The target is a GNAT family acetyltransferase from Alphaproteobacteria, possibly a single domain of the protein. Its site is mostly helical surface, with neighbouring strands and a loop, and the binder is a nanobody.

Target sequence: MGVSIRAATVADREATVALWEAAGLTRPWNDPRGDFDLALATPTSTILLAEIAAALEGSVMVGFDGHRGWVYYLATAPGCRGQGIGHALMTAAENWLKALGSPKIQLMVRGDNASARGFYNSLGYELQDVVTMGKRF

Starting nanobody: QVQLVESGGGLVQAGGSLRLSCAASRSTLTFNLWGWYRQAPGKQRELVADITLGGKTKYADSVKGRFTIARDNAKNTAYLQMNSLKPEDTAVYYCNAFRPGPPLLDLWGQGTQVTVSS

The two are predicted to dock like this:
């Protein structure tokens, strides 16, 4: 097995953000440290960390909005592709949501990201026939 | 540390039955979710069945009607009753016990082999 899952604490902020940056999930105009802190401070969300031999190798942010479960920031260390870390993280996120009573887990993938879509399809996720609409504050 | 110990695997002829057990040793913590997963050679690990604290169950389509998951909270144990076994059920079976926290616990057993001969 080799992969263990635990909840992030504030001590994990810098390593987790570094992992997000290495995975290409951050942009210069975003505030990933703020995102980390809000996820931990919100009672119905958390960040799950995947470790192999106590080394941080992956992360996923998971939250329940009272209606649906959502995931963000799924990241794996660049050298660890093919070791099932993404699968382990998504299984744990699903279980976290099931334990809170969520009936469903959802996520958004950019339309041009075929690799991410293929990964989630392999885990049984299906494309939903909807669009999202947003407004920045 | 809390460990999960699986038992009940083995070799059985097609059509036979096995009952797997998984116990959380040295723990008084309640787990919100118990699950059984299996992995055949060359395949991804797949969910077989899980059961919530409230008793709500879910089964993979391939095992519905043949397998039953149960939990005994007083013994901190989960069971998988496997009836009408088929060669396709051959795999290593793993139990999982999950607690969202605090503390968050995502515990996995070492796995028990189930082999169904034709």
């Amino acid at each position: 097995m080799g992969v263990s899952i635990r909840a992030a604490t504030v001590a994990d902020r810098e390593a987790t953000v570094a992992l997000w940056e290495a995975a290409g999930l951050t942009r210069p105009w975003n505030d990933p440290r703020g995102d980390f802190d809000l996820a931990l401070a919100t009672p119905t969300s958390t960040i799950l960390l995947a470790e192999i031999a106590a080394a941080l190798e992956g992360s996923v942010m998971v939250g329940f909005d009272g209606h649906r479960g959502w995931v963000y920031y799924l990241a794996t260390a660049p050298g660890c592709r093919g070791q099932g870390i993404g699968h382990a993280l998504m299984t744990a996120a699903e279980n976290w949501l099931k334990a809170l009573g969520s009936p469903k887990i959802q996520l958004m993938v950019r339309g041009d990201n075929a690799s991410a879509r293929g990964f989630y399809n392999s885990l049984g996720y299906e494309l939903q026939d909807v669009v999202t609409m947003g407004k920045r504050f | 540390q809390v460990q999960l110990v699986e038992s009940g695997g083995g070799l059985v002829q097609a059509g036979g039955s096995l009952r797997l057990s998984c116990a959380a040793s040295r723990s008084t913590l309640t787990f919100n979710l118990w699950g059984w997963y299996r992995q055949a050679p060359g395949k991804q690990r797949e969910l077989v069945a899980d059961i919530t604290l409230g008793g709500k169950t879910k089964y993979a389509d391939s095992v519905k009607g043949r397998f039953t998951i149960a939990r005994d909270n007083a013994k901190n144990t989960a069971y998988l009753q496997m009836n009408s076994l088929k060669p396709e059920d051959t795999a290593v079976y793993y139990c999982n016990a999950f607690r969202p926290g605090p503390p968050l616990l995502d515990l996995w057993g070492q796995g028990t082999q189930v082999t169904v001969s034709s």

Numbering runs sequentially along each chain rather than following an antibody scheme. The site centred on the target's Thr91, Asn95, Trp96, Lys98 and Ala99, flanked by Ile5, Arg6 and Ala7 on a strand. All structures and outcomes here were computed, with each effect judged at a predicted interface rather than measured. Every substitution was made in the nanobody, on the running best, which at first was the starting design.

## Mutant 1

L33Y with N96E made the modelled interaction much weaker. Leu33 in CDR1 had rested against the target's Asn95 and Lys98, while Asn96 in CDR3 hydrogen-bonded to that same Asn95. Larger side chains may have crowded this spot, though no reliable pose emerged.

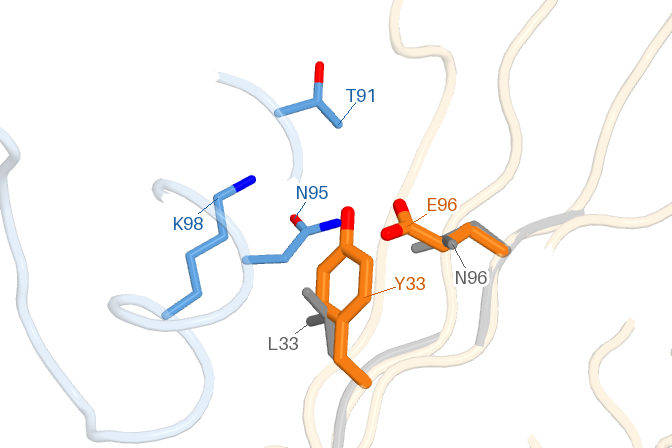
L33Y and N96E overlaid on the earlier pose near target Thr91, Asn95 and Lys98, with old side chains gray, new ones orange and target residues blue. The close-ups each come from a single predicted structure, whose polar contacts are dashed; a bond that most other predictions lack is treated as absent in the text.

## Mutant 2

D50P and D106S had a strongly negative predicted effect. Asp50 in CDR2 had formed a salt bridge with the target's Lys98, which proline cannot do, and Asp106 in CDR3 had touched the target's Ile5. The mutant's placement was uncertain.

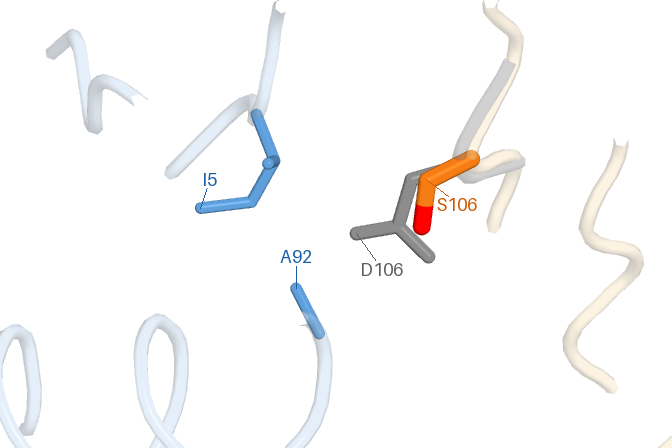
D106S overlaid on the earlier pose, beside target Ile5 and Ala92.

## Mutant 3

With F98G and P100I, both in CDR3, the modelled interaction weakened sharply. Phe98 had covered the target's Asn95 and Trp96, and Pro100 its Ala99. Glycine removes the aromatic ring and loosens the backbone, which may explain why no dependable complex was found.

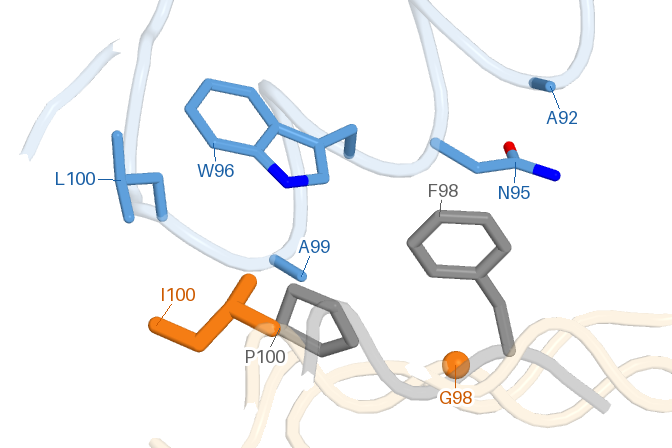
P100I and F98G near target Asn95, Trp96 and Ala99.

## Mutant 4

The predicted effect of D50H plus N96D was very negative. The pair removed the acid facing the target's Lys98 and changed the amide facing its Asn95 into a carboxylate. The resulting pose was too uncertain to interpret.

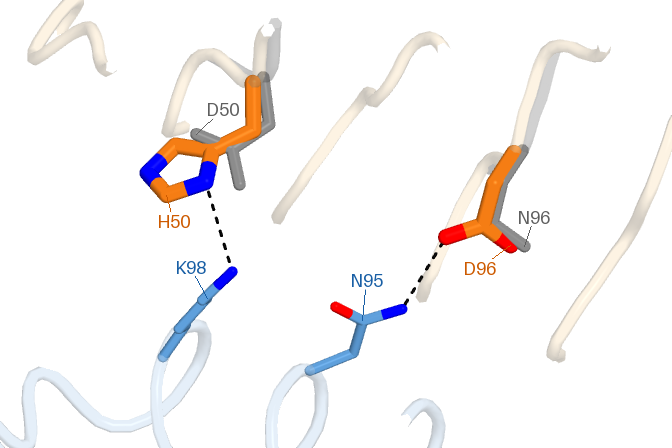
D50H and N96D with target Asn95 and Lys98.

## Mutant 5

N32I and P100M left the modelled interaction far weaker. Ile32 in CDR1 met the target's Ala99, as asparagine had, and Met100 kept Ala99 while also reaching the target's Trp96 and Leu100. Framework Trp108 gained contact with target Thr91. These added contacts do not explain the loss.

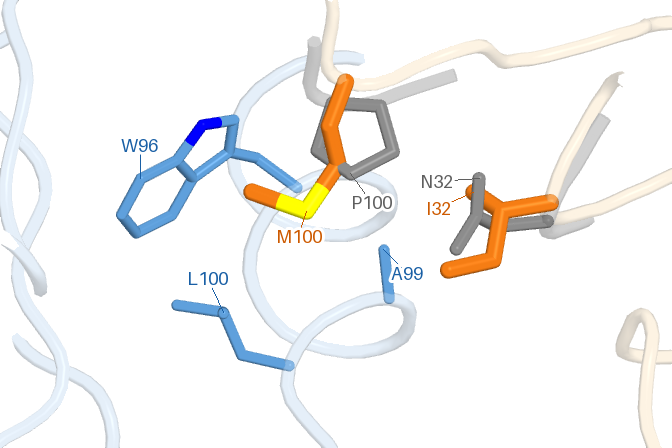
P100M and N32I beside target Trp96, Ala99 and Leu100.

## Mutant 6

For D50A with F98L, the predicted effect was heavily negative. Alanine could not pair with the target's Lys98, and leucine, though hydrophobic, lacked the flat face that had covered its Asn95 and Trp96. Either could have mattered, as no convincing pose remained.

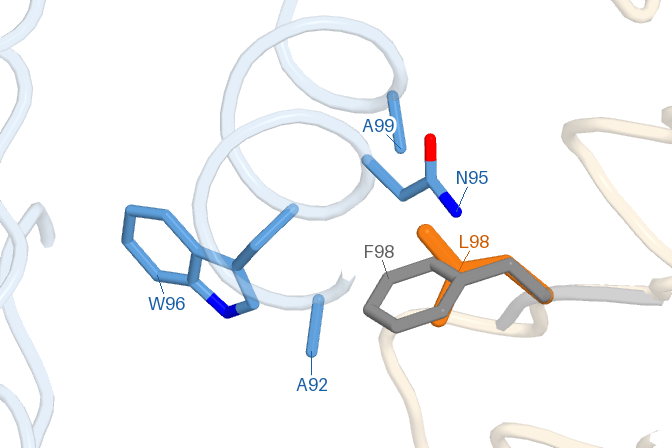
F98L overlaid on the earlier pose, near target Asn95 and Trp96.

## Mutant 7

N32D and F98S greatly weakened the modelled interaction. Asp32 stayed on the target's Ala99, but Ser98 only grazed its Asn95 and Ala99. The backbone of the binder's Pro100 gained a hydrogen bond to target Trp96, while CDR3 lost contact with target Ile5 at position 106 and Arg6 at position 104. Removing the ring probably let the loop shift.

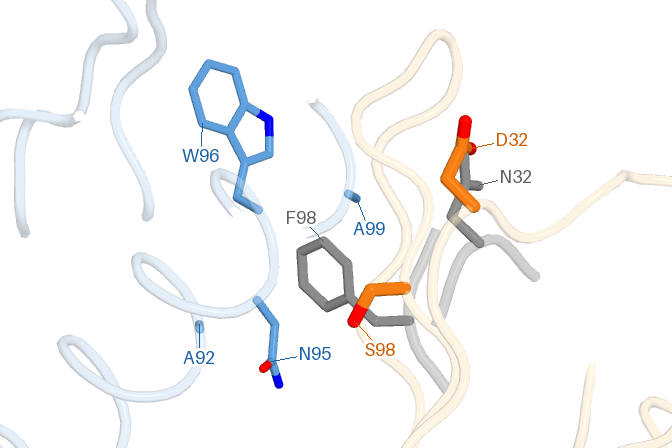
F98S and N32D near target Asn95, Trp96 and Ala99.

## Mutant 8

L33I together with D50P had a negative predicted effect. Ile33 lay against the target's Lys98 and Ala99 instead of Asn95 and Lys98, and Pro50 scarcely reached the lysine. The complex held its shape, but the missing salt bridge was a plausible cost.

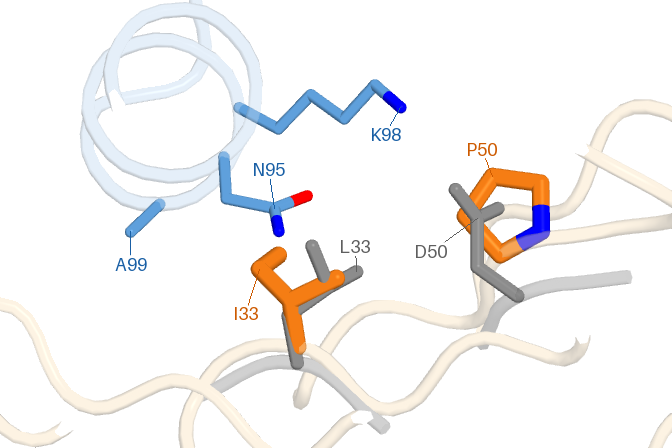
L33I and D50P beside target Asn95, Lys98 and Ala99.

## Mutant 9

Under L33H and N96R, the modelled interaction became much weaker. Histidine replaced a nonpolar contact with the target's Asn95 and Lys98, and arginine replaced the hydrogen-bonding amide with a long cation near that lysine. Crowding or repulsion was possible, but the geometry was unresolved.

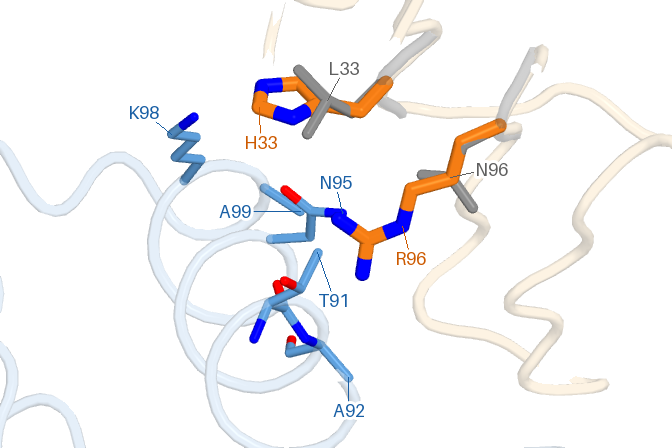
L33H and N96R overlaid on the earlier pose, near target Asn95 and Lys98.

## Mutant 10

N32D with P100A had a positive predicted effect and became the running best. Asp32 kept the contact with the target's Ala99, while Ala100 only brushed Trp96 and Ala99 where proline had pressed on the latter. The contacts offered no clear explanation. Extra negative charge near the target's Lys98, or a freer CDR3, might have helped.

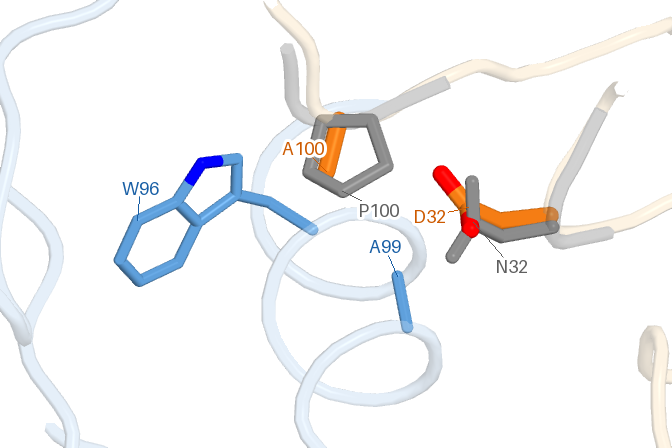
P100A and N32D with target Trp96 and Ala99.

## Mutant 11

L104Y and D106W, both in CDR3, made the modelled interaction far weaker. Leu104 had spanned the target's Ile5, Arg6 and Ala7, with Asp106 also against Ile5. Two large rings may not have fitted along this strand, and the nanobody could not be placed reliably.

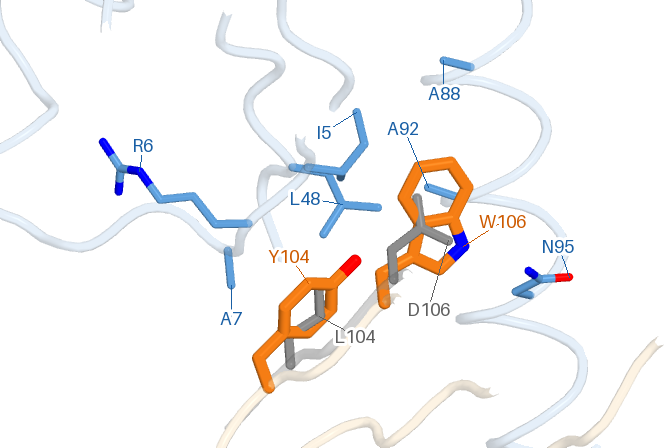
L104Y and D106W near target Ile5, Arg6 and Ala7.

## Mutant 12

The predicted effect of L104V and D106N was strongly negative. Of leucine's three strand partners, the shorter Val104 retained only the target's Ala7, while Asn106 still touched Ile5. Framework Tyr37 also left target Thr91. Leucine's reach seemed useful, although the lost charge could have contributed.

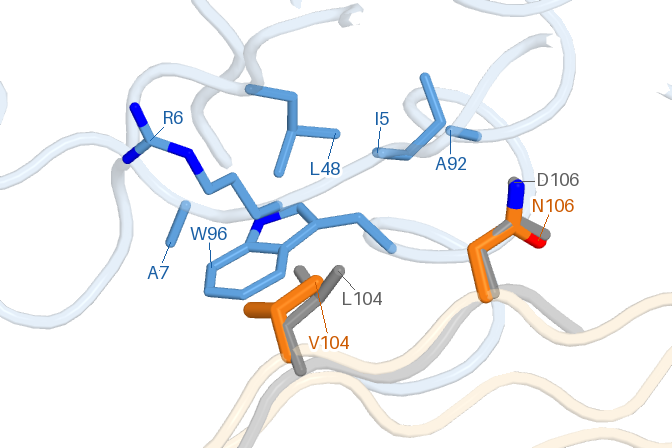
L104V and D106N beside target Ile5, Arg6 and Ala7.

## Mutant 13

D50E plus F98Y weakened the modelled interaction severely. The changes lengthened the acid paired with the target's Lys98 and added a hydroxyl to the ring lying on its Ala92, Asn95 and Trp96. That such conservative substitutions left no trustworthy pose suggested a tight fit at one or both positions.

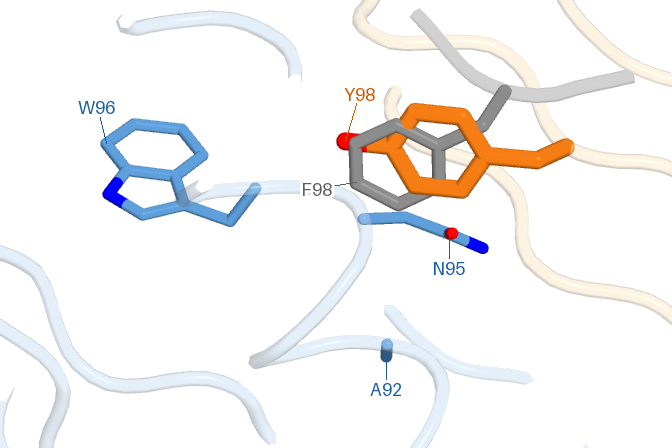
F98Y with target Ala92, Asn95 and Trp96.

## Mutant 14

With D32N and K58D, the predicted effect was about neutral, and the running best stood. The restored Asn32 still met the target's Ala99. In CDR2, Lys58 had made no steady contact, and Asp58 came only just within reach of the target's Lys98. Both changes may have been minor, or they may have cancelled.

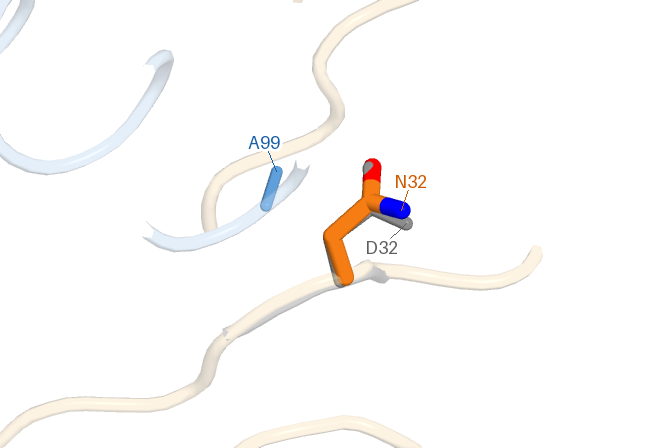
D32N beside target Ala99.

## Mutant 15

F98N and L104I gave a much weaker modelled interaction. Asn98 kept the target's Asn95 but lost Ala92 and Trp96, and Ile104 traded Ile5 and Arg6 for Thr46 and Trp96 while staying on Ala7. New hydrogen bonds, from the binder's Tyr37 to Asn95 and its Ala100 backbone to Trp96, apparently could not make up for the altered packing.

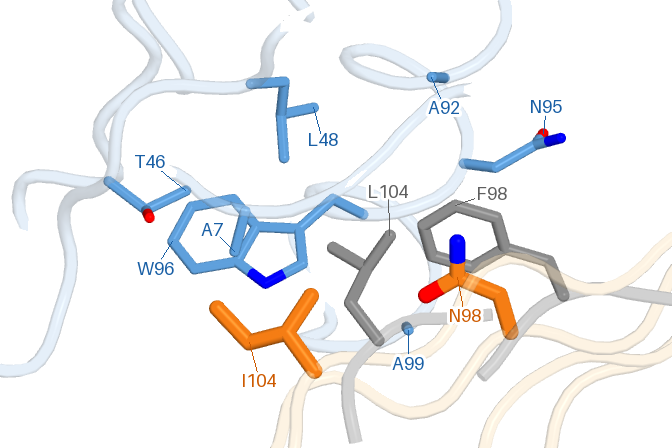
L104I and F98N near target Ala7, Thr46, Asn95 and Trp96.

## Mutant 16

L33E with D50W had a very negative predicted effect. Glutamate replaced the leucine lying on the target's Lys98 and Ala99, and a bulky indole replaced the lysine's salt-bridge partner. Moving the acid to position 33 did not rescue this combination, whose pose stayed uncertain.

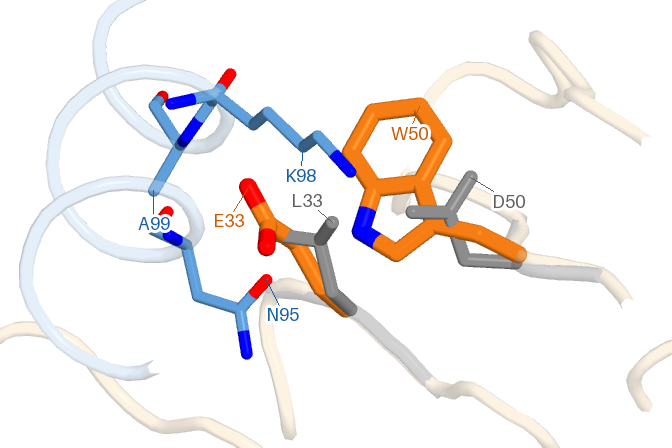
L33E and D50W overlaid on the earlier pose, near target Lys98 and Ala99.

## Mutant 17

L33V and K58D made the modelled interaction stronger, giving a new running best. Val33 kept leucine's contacts with the target's Lys98 and Ala99. Asp58 now formed a salt bridge with that lysine, and Asp50 added packing against it. The smaller valine may have let both acids close in, but mutant 14 also differed at position 32, so this was not isolated.

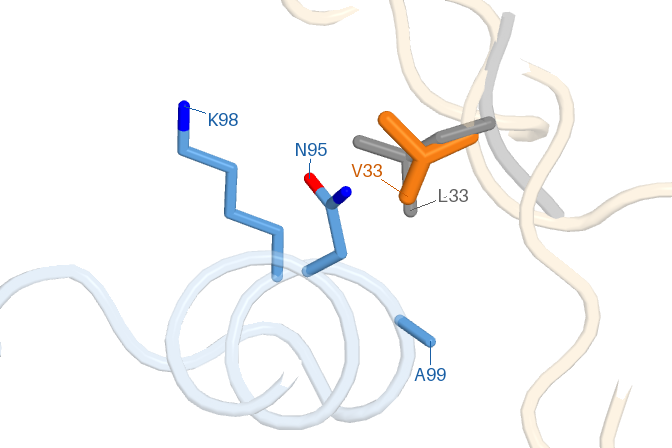
L33V with target Asn95, Lys98 and Ala99.

## Mutant 18

The predicted effect of F98L and A100S was strongly negative. Leucine replaced the ring on the target's Ala92, Asn95 and Trp96, and serine added a hydroxyl where alanine had skimmed Trp96 and Ala99. As in mutant 6, which shared F98L, no credible pose was obtained.

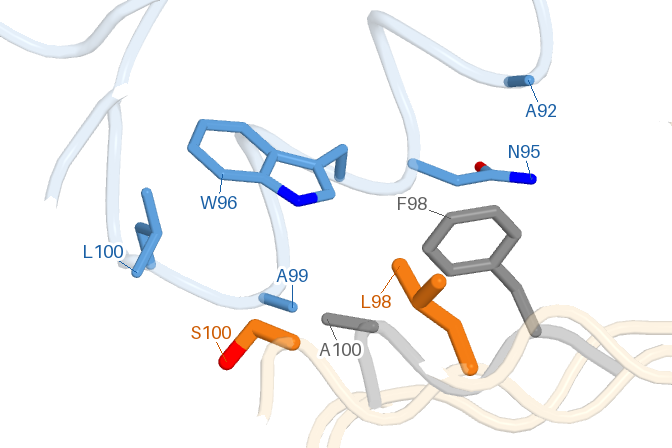
F98L and A100S near target Ala92, Asn95, Trp96 and Ala99.

## The resulting design

Mutant 17 was the overall best, carrying N32D, L33V, K58D and P100A. Its modelled interaction was far stronger than the starting design's, and its interface was predicted with confidence.

Final nanobody: QVQLVESGGGLVQAGGSLRLSCAASRSTLTFDVWGWYRQAPGKQRELVADITLGGKTDYADSVKGRFTIARDNAKNTAYLQMNSLKPEDTAVYYCNAFRAGPPLLDLWGQGTQVTVSS

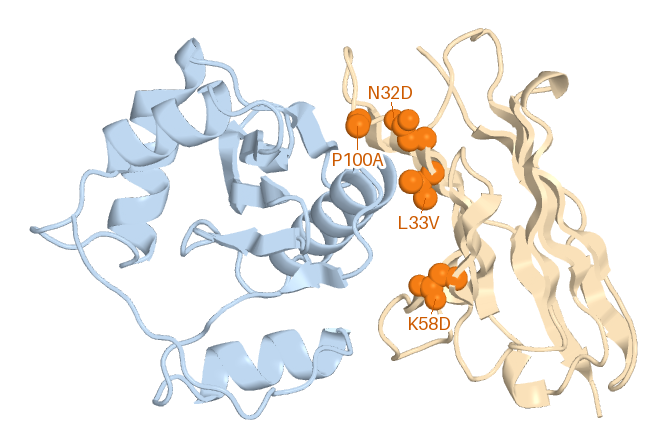
The final complex, with the target pale blue, the nanobody pale orange and side chains that differ from the start as orange spheres.

## What the target wants

The predictions favored acids at binder positions 50 and 58 around the target's Lys98, with a compact hydrophobic residue such as Val33 alongside. They favored Phe98 over the target's Ala92, Asn95 and Trp96, Asn96 hydrogen-bonded to its Asn95, and Leu104 with Asp106 along its strand from Ile5 to Ala7. Small residues, Asp32 and Ala100, suited the area around target Ala99. The framework completed the interface, with Tyr37 and Trp108 on target Thr91 and Gln44 on target His87.

The computed results argued against replacing the binder's Asp50, Asn96, Phe98, Leu104 or Asp106, even conservatively, and against adding bulk at 33 or 100. Because substitutions always came in pairs, these preferences remained inferences, best supported for Asp50 and Phe98, where many different replacements all accompanied a weaker modelled interaction.